# Fitting a minibinder to a putative bacterial oxidoreductase

How can a small helical protein grip a surface made largely of loops and helix edges? This site on a putative bacterial oxidoreductase mixes exposed backbone, lysines, an arginine and a few nonpolar side chains. A binder must cover the greasy parts while compensating each polar group for the water it displaces.

Target sequence: MTSEDKVAKAVELKKSGAYNCAQSVACAFCSETGVDHDTMAAMTSAYGLGMGTTYGTCGALIGAGAVVGLIERDRRGARMAIKEIMGKFEQRNGATICRVLKGIDTGKMLRACNDCVADAAEFTQQYLSRK

Starting binder, 74 residues: GPYEATPEERKEAKRMAEDLIRELRRLARETKSPEKKKRYEGWVDVVKQLYDEKSHEKVLDELVELLNAIKKAQ

Predicted structure:
């Protein structure tokens, strides 16, 4: 299993139009979490578009958080995992907040939603492959 | 699923997105400020990303927030 496979799956889900950013990342990793697809999609359904407000954290990162939490099953380990993923994402993209990434206030988009999904999936897979 | 837009919501979002793009392109053509021109053109890309018939549902509130940001810049 490679990061390329999970990245492609997450982007495919996002581009289908049936999944938000969080669902796309989280559902791409369903087999690793032990949570069925429908349950994961329901759990993450509210997290798109910066928690529905654009002011929240990018949904792709929240989806990554759900994945690492289910796999780590340890509060400290899960926190360390998402901090690493968040850090890599911010280093690449310059922000983690949906509104800032989309450039709503500035007219300057930092990263397109499909690319955010790909990045979060990539960093999640990289994290999991070192375990 | 619960975040999918209804046909009526999709139609309204499409109309709002099209109207925003048309107005932004007009503003970009009319301004003498290179800075404002770049900003208006960038907002066209933002509108296209917010509105995607296949990706996101119920984005009308986000389009209204973008409209408000554009108005503040005028």
């Amino acid at each position: 299993m490679t990061s390329e496979d999970k990245v492609a799956k997450a982007v495919e889900l996002k581009k289908s139009g049936a999944y938000n950013c969080a669902q796309s990342v989280a559902c791409a990793f369903c087999s690793e979490t032990g949570v069925d697809h429908d349950t994961m999609a329901a759990m993450t359904s509210a997290y798109g578009l910066g928690m529905g407000t654009t002011y929240g954290t990018c949904g792709a990162l929240i989806g990554a958080g759900a994945v690492v939490g289910l796999i780590e099953r340890d509060r400290r380990g899960a926190r360390m995992a998402i901090k690493e993923i968040m850090g890599k994402f911010e280093q690449r993209n310059g922000a983690t907040i949906c509104r800032v990434l989309k450039g709503i206030d500035t007219g300057k988009m930092l990263r397109a939603c499909n690319d955010c999904v790909a990045d979060a999936a990539e960093f999640t897979q990289q994290y999991l492959s070192r375990k | 699923g619960p975040y999918e837009a209804t046909p009526e919501e999709r139609k309204e979002a499409k109309r709002m997105a099209e109207d925003l793009i048309r107005e932004l392109r007009r503003l970009a053509r009319e301004t003498k400020s290179p800075e404002k021109k770049k900003r208006y053109e960038g907002w066209v890309d933002v509108v296209k990303q917010l509105y995607d018939e296949k990706s996101h549902e119920k984005v009308l509130d986000e389009l209204v927030e973008l409209l408000n940001a554009i108005k503040k810049a005028q």

Every structure and outcome here comes from a prediction, and no binding was measured.

At the start, the binder's second helix lies along target residues 102 to 113, with Arg39 and Trp43 hydrogen bonding to the target's backbone. Its third helix meets the target's Thr54, Arg99 and Ile104. Each variant makes one edit to the working design, the best binder so far, and is compared with it.

## 1. E4I

Q: The binder's Glu4, in the opening loop, has no lasting contact with the target. What does isoleucine do here?

A: Predicted affinity stays about level. Ile4 finds no steady partner either, so its nonpolar surface probably has nothing to bury itself against. The working design keeps Glu4.

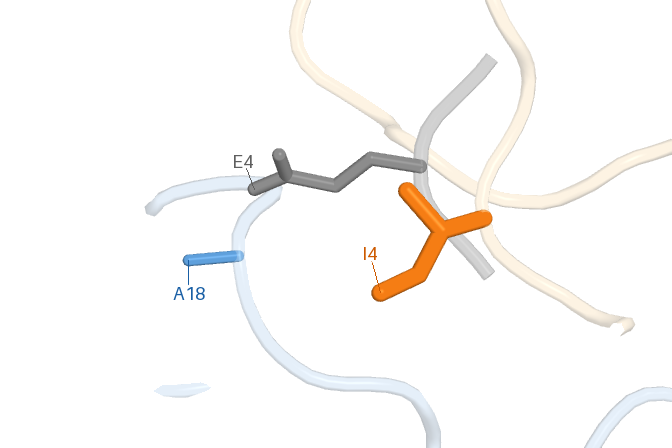
E4I near the target's Ala18, with the old side chain gray, the new one orange and target residues blue. Only one of the repeated predictions is pictured each time, with dashes for its possible hydrogen bonds; the text follows the consensus of the predictions, so the two can differ.

## 2. E62I

Q: Glu62, on the binder's third helix, rests against the target's Thr54. What follows from replacing it with isoleucine?

A: The edit is expected to enhance affinity. Ile62 packs against the target's Leu49 and Ile104, and the binder shifts, bringing its Val46 and Leu50 onto the target's Met109 while giving up contacts with Thr106 and Gly103. A hydrocarbon side chain probably suits these greasy neighbors better than a carboxylate, which is costly to strip of water. E62I enters the working design.

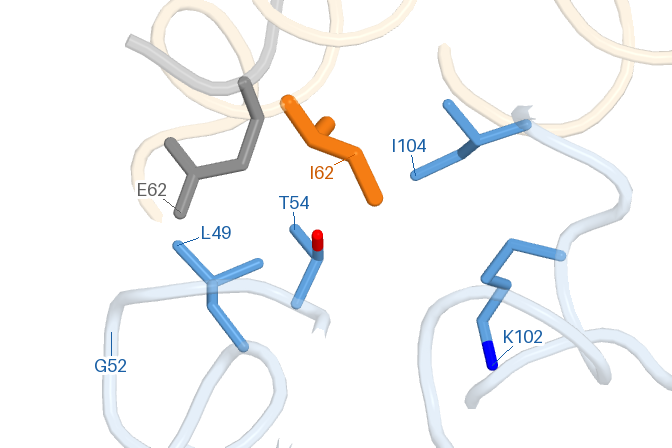
E62I with the target's Leu49, Thr54 and Ile104.

## 3. S55D

Q: Ser55, in the loop before the binder's third helix, hydrogen bonds to the target's Lys14. How does aspartate compare?

A: The calculation shows no real preference. Asp55 holds no steady contact, and the binder moves, regaining the target's Thr106 while its Val46 and Leu50 leave Met109. These changes may roughly cancel. Ser55 stays.

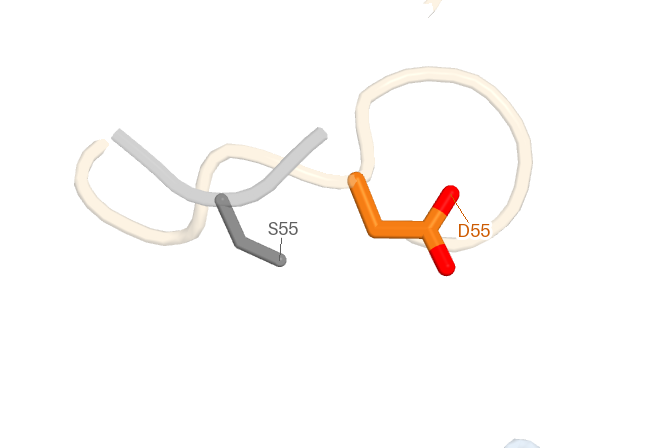
S55D, with the old binder laid onto the new pose and no target residue close enough to draw.

## 4. E57T

Q: Glu57, on the binder's third helix, forms a salt bridge with the target's Lys14 and lies against Asn20 and Leu49. What happens with threonine?

A: Predicted affinity is essentially unchanged. The shorter Thr57 loses all these contacts, and the pose again slides toward the target's Thr106. The salt bridge may be worth little, or the new pose may compensate. Glu57 is retained.

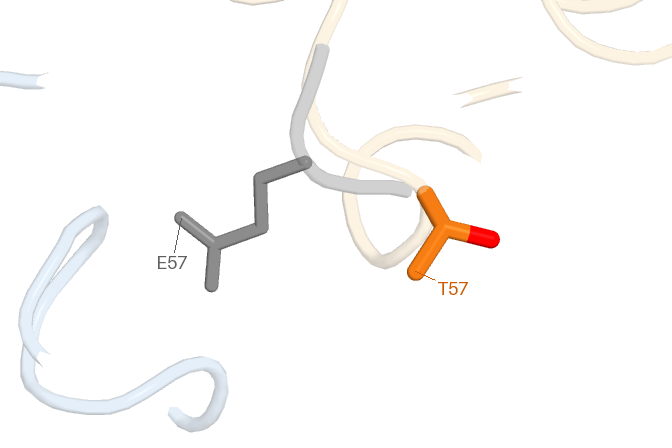
E57T, with the old binder overlaid on the new pose and no target residue within drawing range.

## 5. K58M

Q: Lys58, also on the binder's third helix, makes no steady contact with the target. How does methionine fare?

A: This variant is predicted to bind better. Met58 packs against the target's Asn20, although the binder's Glu57 loses its salt bridge to Lys14. Methionine offers a similar reach without the charge, which plausibly lets it settle onto the surface where lysine would rather stay in water. K58M is carried forward.

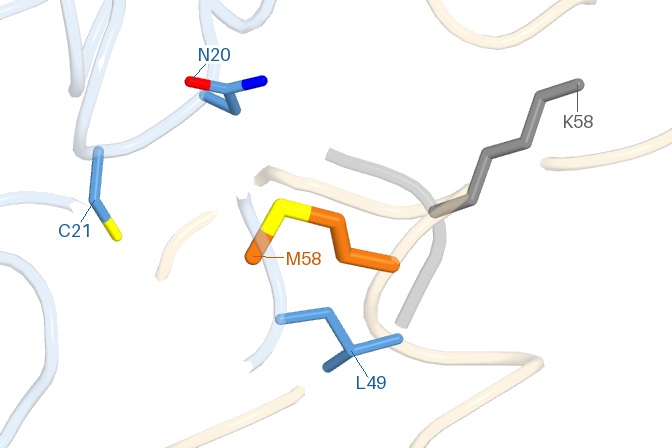
K58M with the target's Asn20, Cys21 and Leu49.

## 6. K72R

Q: Lys72, near the end of the binder's third helix, has no regular partner on the target. What does arginine change?

A: Predicted affinity hardly moves. Arg72 forms a salt bridge with the target's Asp105 but also approaches the positive Arg99, so attraction and repulsion may offset each other. Lys72 remains.

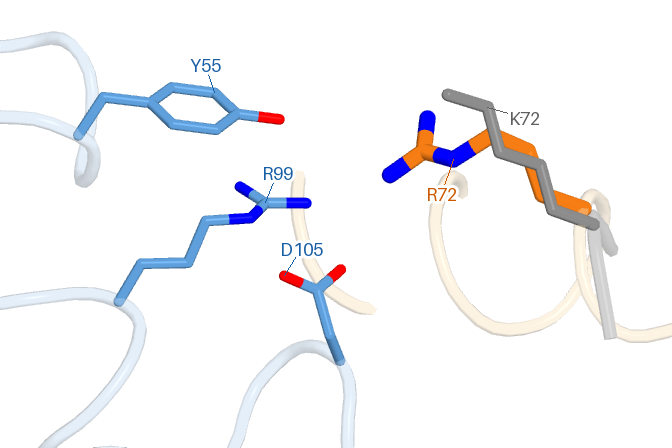
K72R with the target's Tyr55, Arg99 and Asp105.

## 7. E65M

Q: Glu65, on the binder's third helix, pairs with the target's Arg99 and touches Thr54. What is the effect of methionine?

A: Predicted affinity falls. Met65 lies against the target's Thr53 and Thr54 but cannot form the salt bridge, and the added packing apparently fails to repay that loss. The working design keeps Glu65.

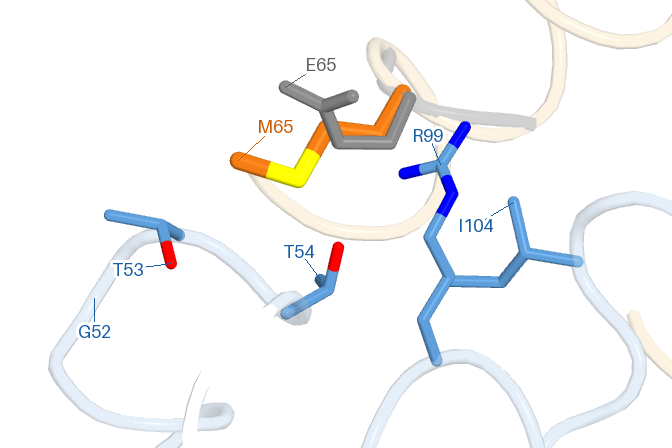
E65M with the target's Thr53, Thr54 and Arg99.

## 8. S55D

Q: With Met58 in place, the binder's Ser55 only grazes the target's Lys14. What does aspartate do in this setting?

A: This time the calculation favors it. Asp55 packs against the target's Gly17, the binder's Glu53 gains a salt bridge to Lys14, and its Tyr3 leaves the target's Ser45 for a backbone hydrogen bond with Ala18. The benefit seems to come from the neighboring loops settling together. Serine also has less to lose now, which may explain why the same edit was neutral before. S55D joins the working design.

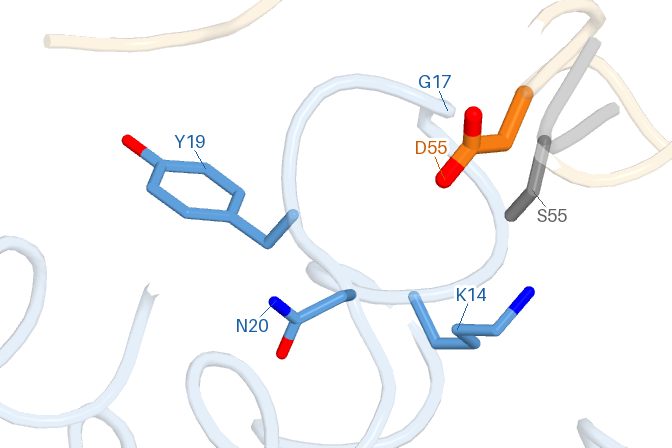
S55D with the target's Lys14, Gly17, Tyr19 and Asn20.

## 9. E65M

Q: In the updated working design, Glu65 bridges to the target's Arg99 and touches Ile104. How does methionine compare here?

A: Again the edit is expected to reduce affinity. Met65 returns to the target's Thr53 and Thr54, and extra packing elsewhere on Met109 and Cys113 does not rescue it. The same result in two backgrounds supports the inference that the charge pair with Arg99 matters. Glu65 stays.

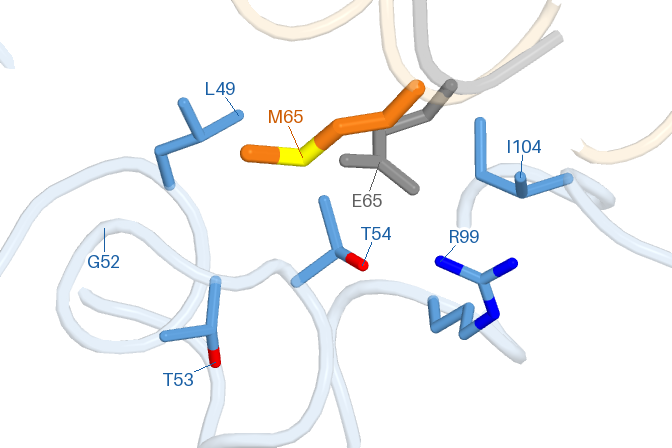
E65M with the target's Thr53, Thr54, Arg99 and Ile104.

## 10. M58D

Q: The binder's Met58 now lies against the target's Leu49. What comes of putting aspartate there?

A: The variant is predicted to bind worse. Asp58 still touches Leu49, but binder residues 53 to 55 lose their hold on the target's Lys14, Ser16 and Gly17. Lysine and aspartate have both done less well than methionine, suggesting that a charge of either sign is unwelcome beside this leucine. Met58 is kept.

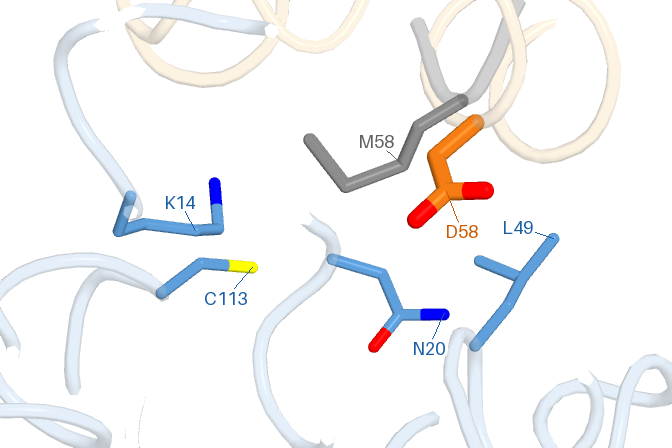
M58D with the target's Lys14, Asn20, Leu49 and Cys113.

## 11. V46K

Q: Val46, on the binder's second helix, sits against the target's Gly107 and Met109. How does lysine behave in its place?

A: The calculation disfavors it. Lys46 contacts the target's Lys102 instead, and the binder's Trp43 no longer packs on Asp105. The likely cost is trading a compact nonpolar fit for a positive side chain next to another lysine. Val46 remains.

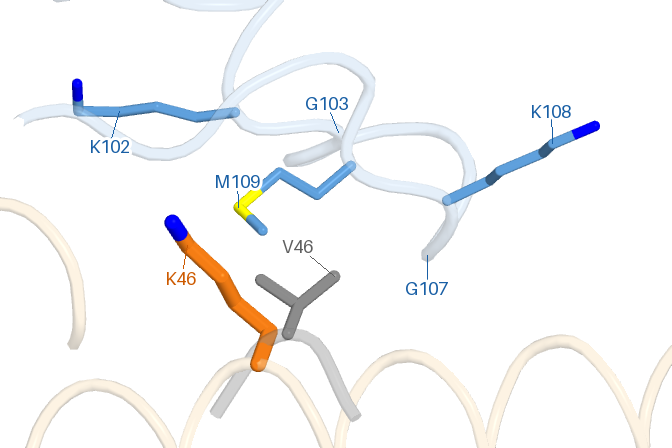
V46K with the target's Lys102, Gly107 and Met109.

## 12. K72R

Q: The binder's Lys72 still makes no lasting target contact. What does arginine do now that Asp55 is present?

A: Once more, predicted affinity holds steady. Arg72 again sits near both Asp105 and Arg99 of the target, so the same balance of charges probably applies. The edit is not adopted.

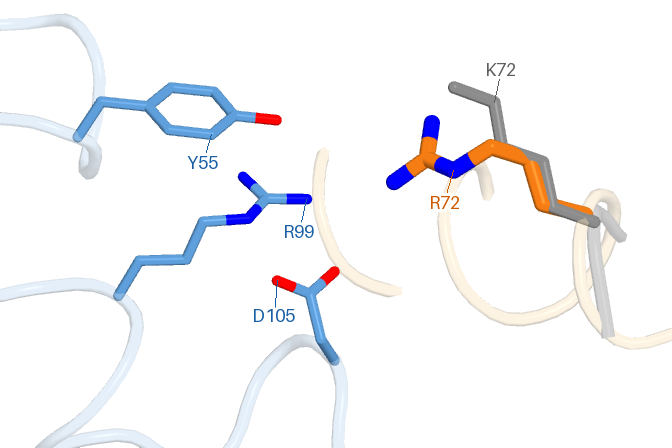
K72R beside the target's Tyr55, Arg99 and Asp105.

## 13. L60I

Q: Leu60, on the binder's third helix, has no steady contact with the target. What happens with its isomer, isoleucine?

A: The variant is predicted to bind about as well. Ile60 also stays off the target, though the binder's Glu65 picks up a contact with the target's Thr54. A conservative swap outside the interface probably has little to act on. Leu60 stays.

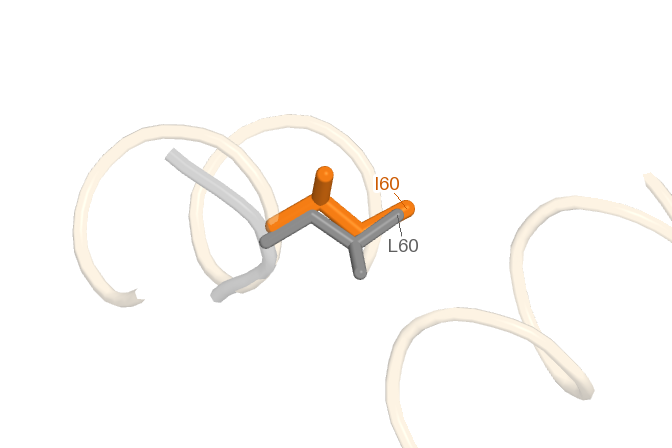
L60I, with no target residue near enough to be drawn.

## 14. Y3F

Q: Tyr3, in the binder's opening loop, packs on the target's Ala18 and shares a backbone hydrogen bond with it. What does phenylalanine, which lacks the hydroxyl, do?

A: Predicted affinity falls sharply. Phe3 merely brushes the target's Gly17, Ala18 and Tyr19, the backbone bond disappears, and the binder's Lys54 and Asp55 come away from Ser16 and Gly17. The hydroxyl may help position the loop, but the contacts do not explain so large a drop. Tyr3 is retained.

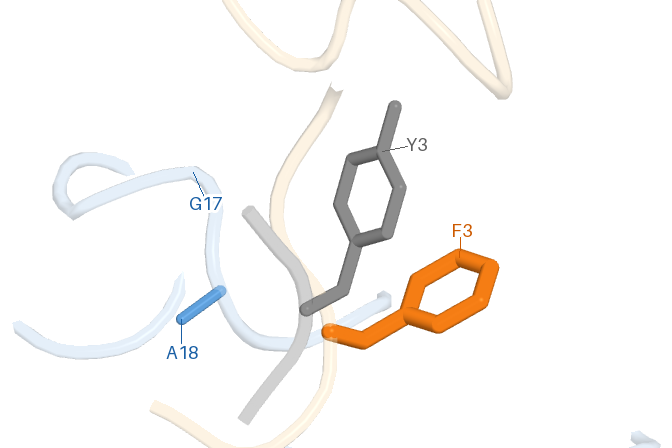
Y3F with the target's Gly17 and Ala18.

## 15. L66F

Q: Leu66, on the binder's third helix, packs against the target's Ile104. How does the larger phenylalanine compare?

A: This edit is expected to reduce affinity. Phe66 still meets Ile104, but the binder's Trp43 and Val46 lose their packing on the target's Asp105 and Gly107. The rigid ring may crowd that loop and ease it away from the second helix. The working design keeps Leu66.

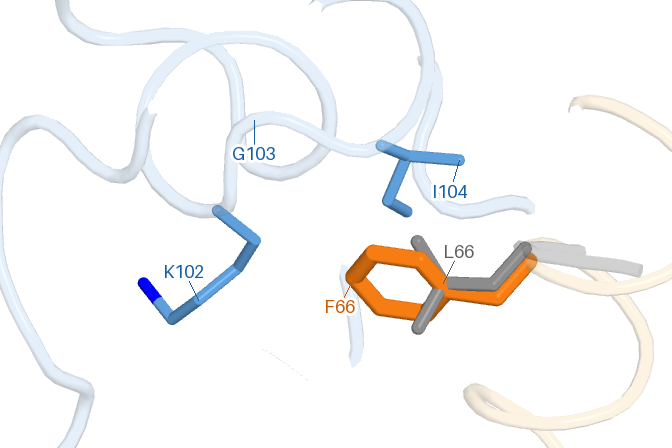
L66F with the target's Lys102, Gly103 and Ile104.

## 16. D55L

Q: The binder's Asp55 rests on the target's Gly17. What follows from leucine, similar in shape but nonpolar?

A: Predicted affinity drops. Leu55 contacts the target's Cys113 instead. The binder also loses the Tyr3 backbone bond to Ala18, the Glu53 salt bridge to Lys14 and the Lys54 contact with Ser16. A greasy side chain seems to draw this loop out of the arrangement that aspartate supports. Asp55 stays.

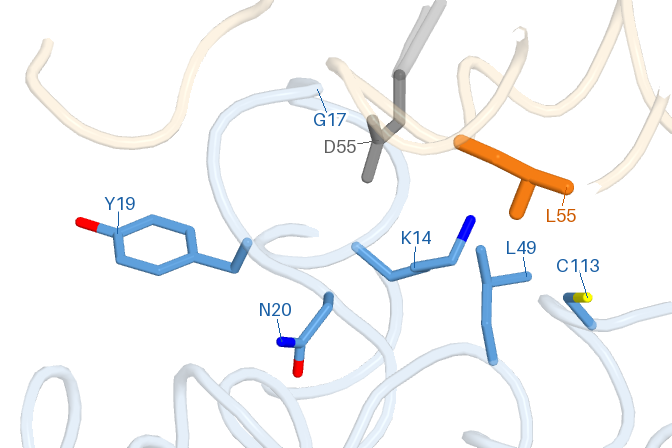
D55L with the target's Lys14, Gly17 and Cys113.

## 17. Y3S

Q: The binder's Tyr3 meets the target's Ala18 through both packing and a backbone bond. What happens with the much smaller serine?

A: The variant is predicted to bind worse. Ser3 keeps the backbone bond but loses the packing, and the binder's Asp55 leaves the target's Gly17. Taken with Y3F, this suggests that neither a ring nor a small hydroxyl side chain replaces the whole tyrosine. Tyr3 remains.

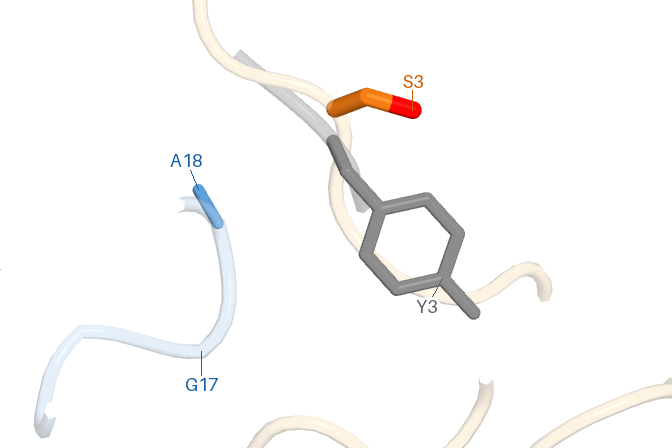
Y3S with the target's Gly17 and Ala18.

## 18. K54E

Q: Lys54, in the loop between the binder's second and third helices, lies against the target's Ser16. What does reversing its charge do?

A: The edit is disfavored by the calculation. Glu54 forms salt bridges with the target's Lys14 and Lys102 and touches Cys113, but the binder's Glu53 loses its own bridge to Lys14, and Asp55 leaves Gly17. Three acids in a row may compete for partners and distort the loop. Lys54 is kept.

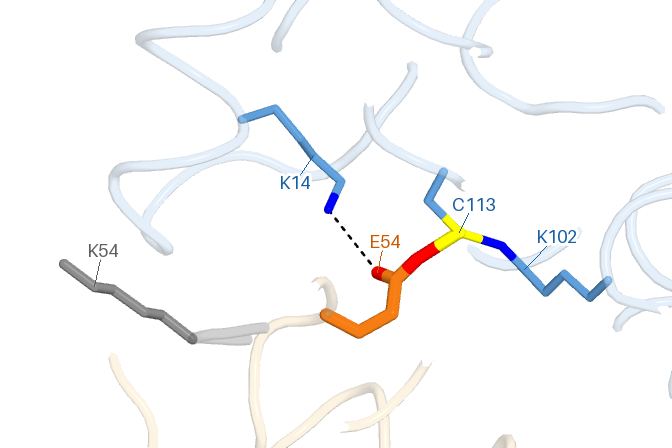
K54E with the target's Lys14, Lys102 and Cys113, the old binder laid onto the new pose.

## The resulting design

The best design overall carries E62I, K58M and S55D. It is predicted to bind far better than the starting binder, and its interface is modelled with confidence.

Final sequence: GPYEATPEERKEAKRMAEDLIRELRRLARETKSPEKKKRYEGWVDVVKQLYDEKDHEMVLDILVELLNAIKKAQ

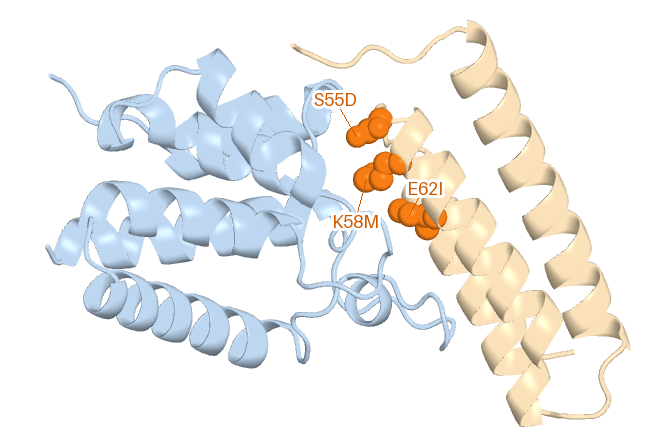
The whole final complex, with the target pale blue, the binder pale orange and side chains that differ from the start as orange spheres.

## What this target wants from a binder

The predictions favor nonpolar cover for the target's exposed greasy residues: binder Met58 and Ile62 on Leu49, Leu66 on Ile104, and a compact Val46 against Gly107 and Met109. Beside these, the binder's Arg39 and Trp43 hydrogen bond to the backbone of the target's Asp105 and Ile104, though neither binder position was varied.

They also favor an acid at binder position 65, facing the target's Arg99. Along the target's stretch from Lys14 to Ala18, the preferred arrangement has tyrosine at binder position 3, lysine at 54 and, with Met58 present, aspartate at 55, while Glu53 pairs with Lys14.

The calculation argues against charge at binder positions 58 and 62, lysine at 46, an aromatic ring at 66, leucine at 55, methionine at 65, and phenylalanine or serine at 3. The edits tried at 4, 57, 60 and 72 make little predicted difference. Even a new salt bridge brings no predicted gain here when it sits beside a like charge or displaces contacts already in place.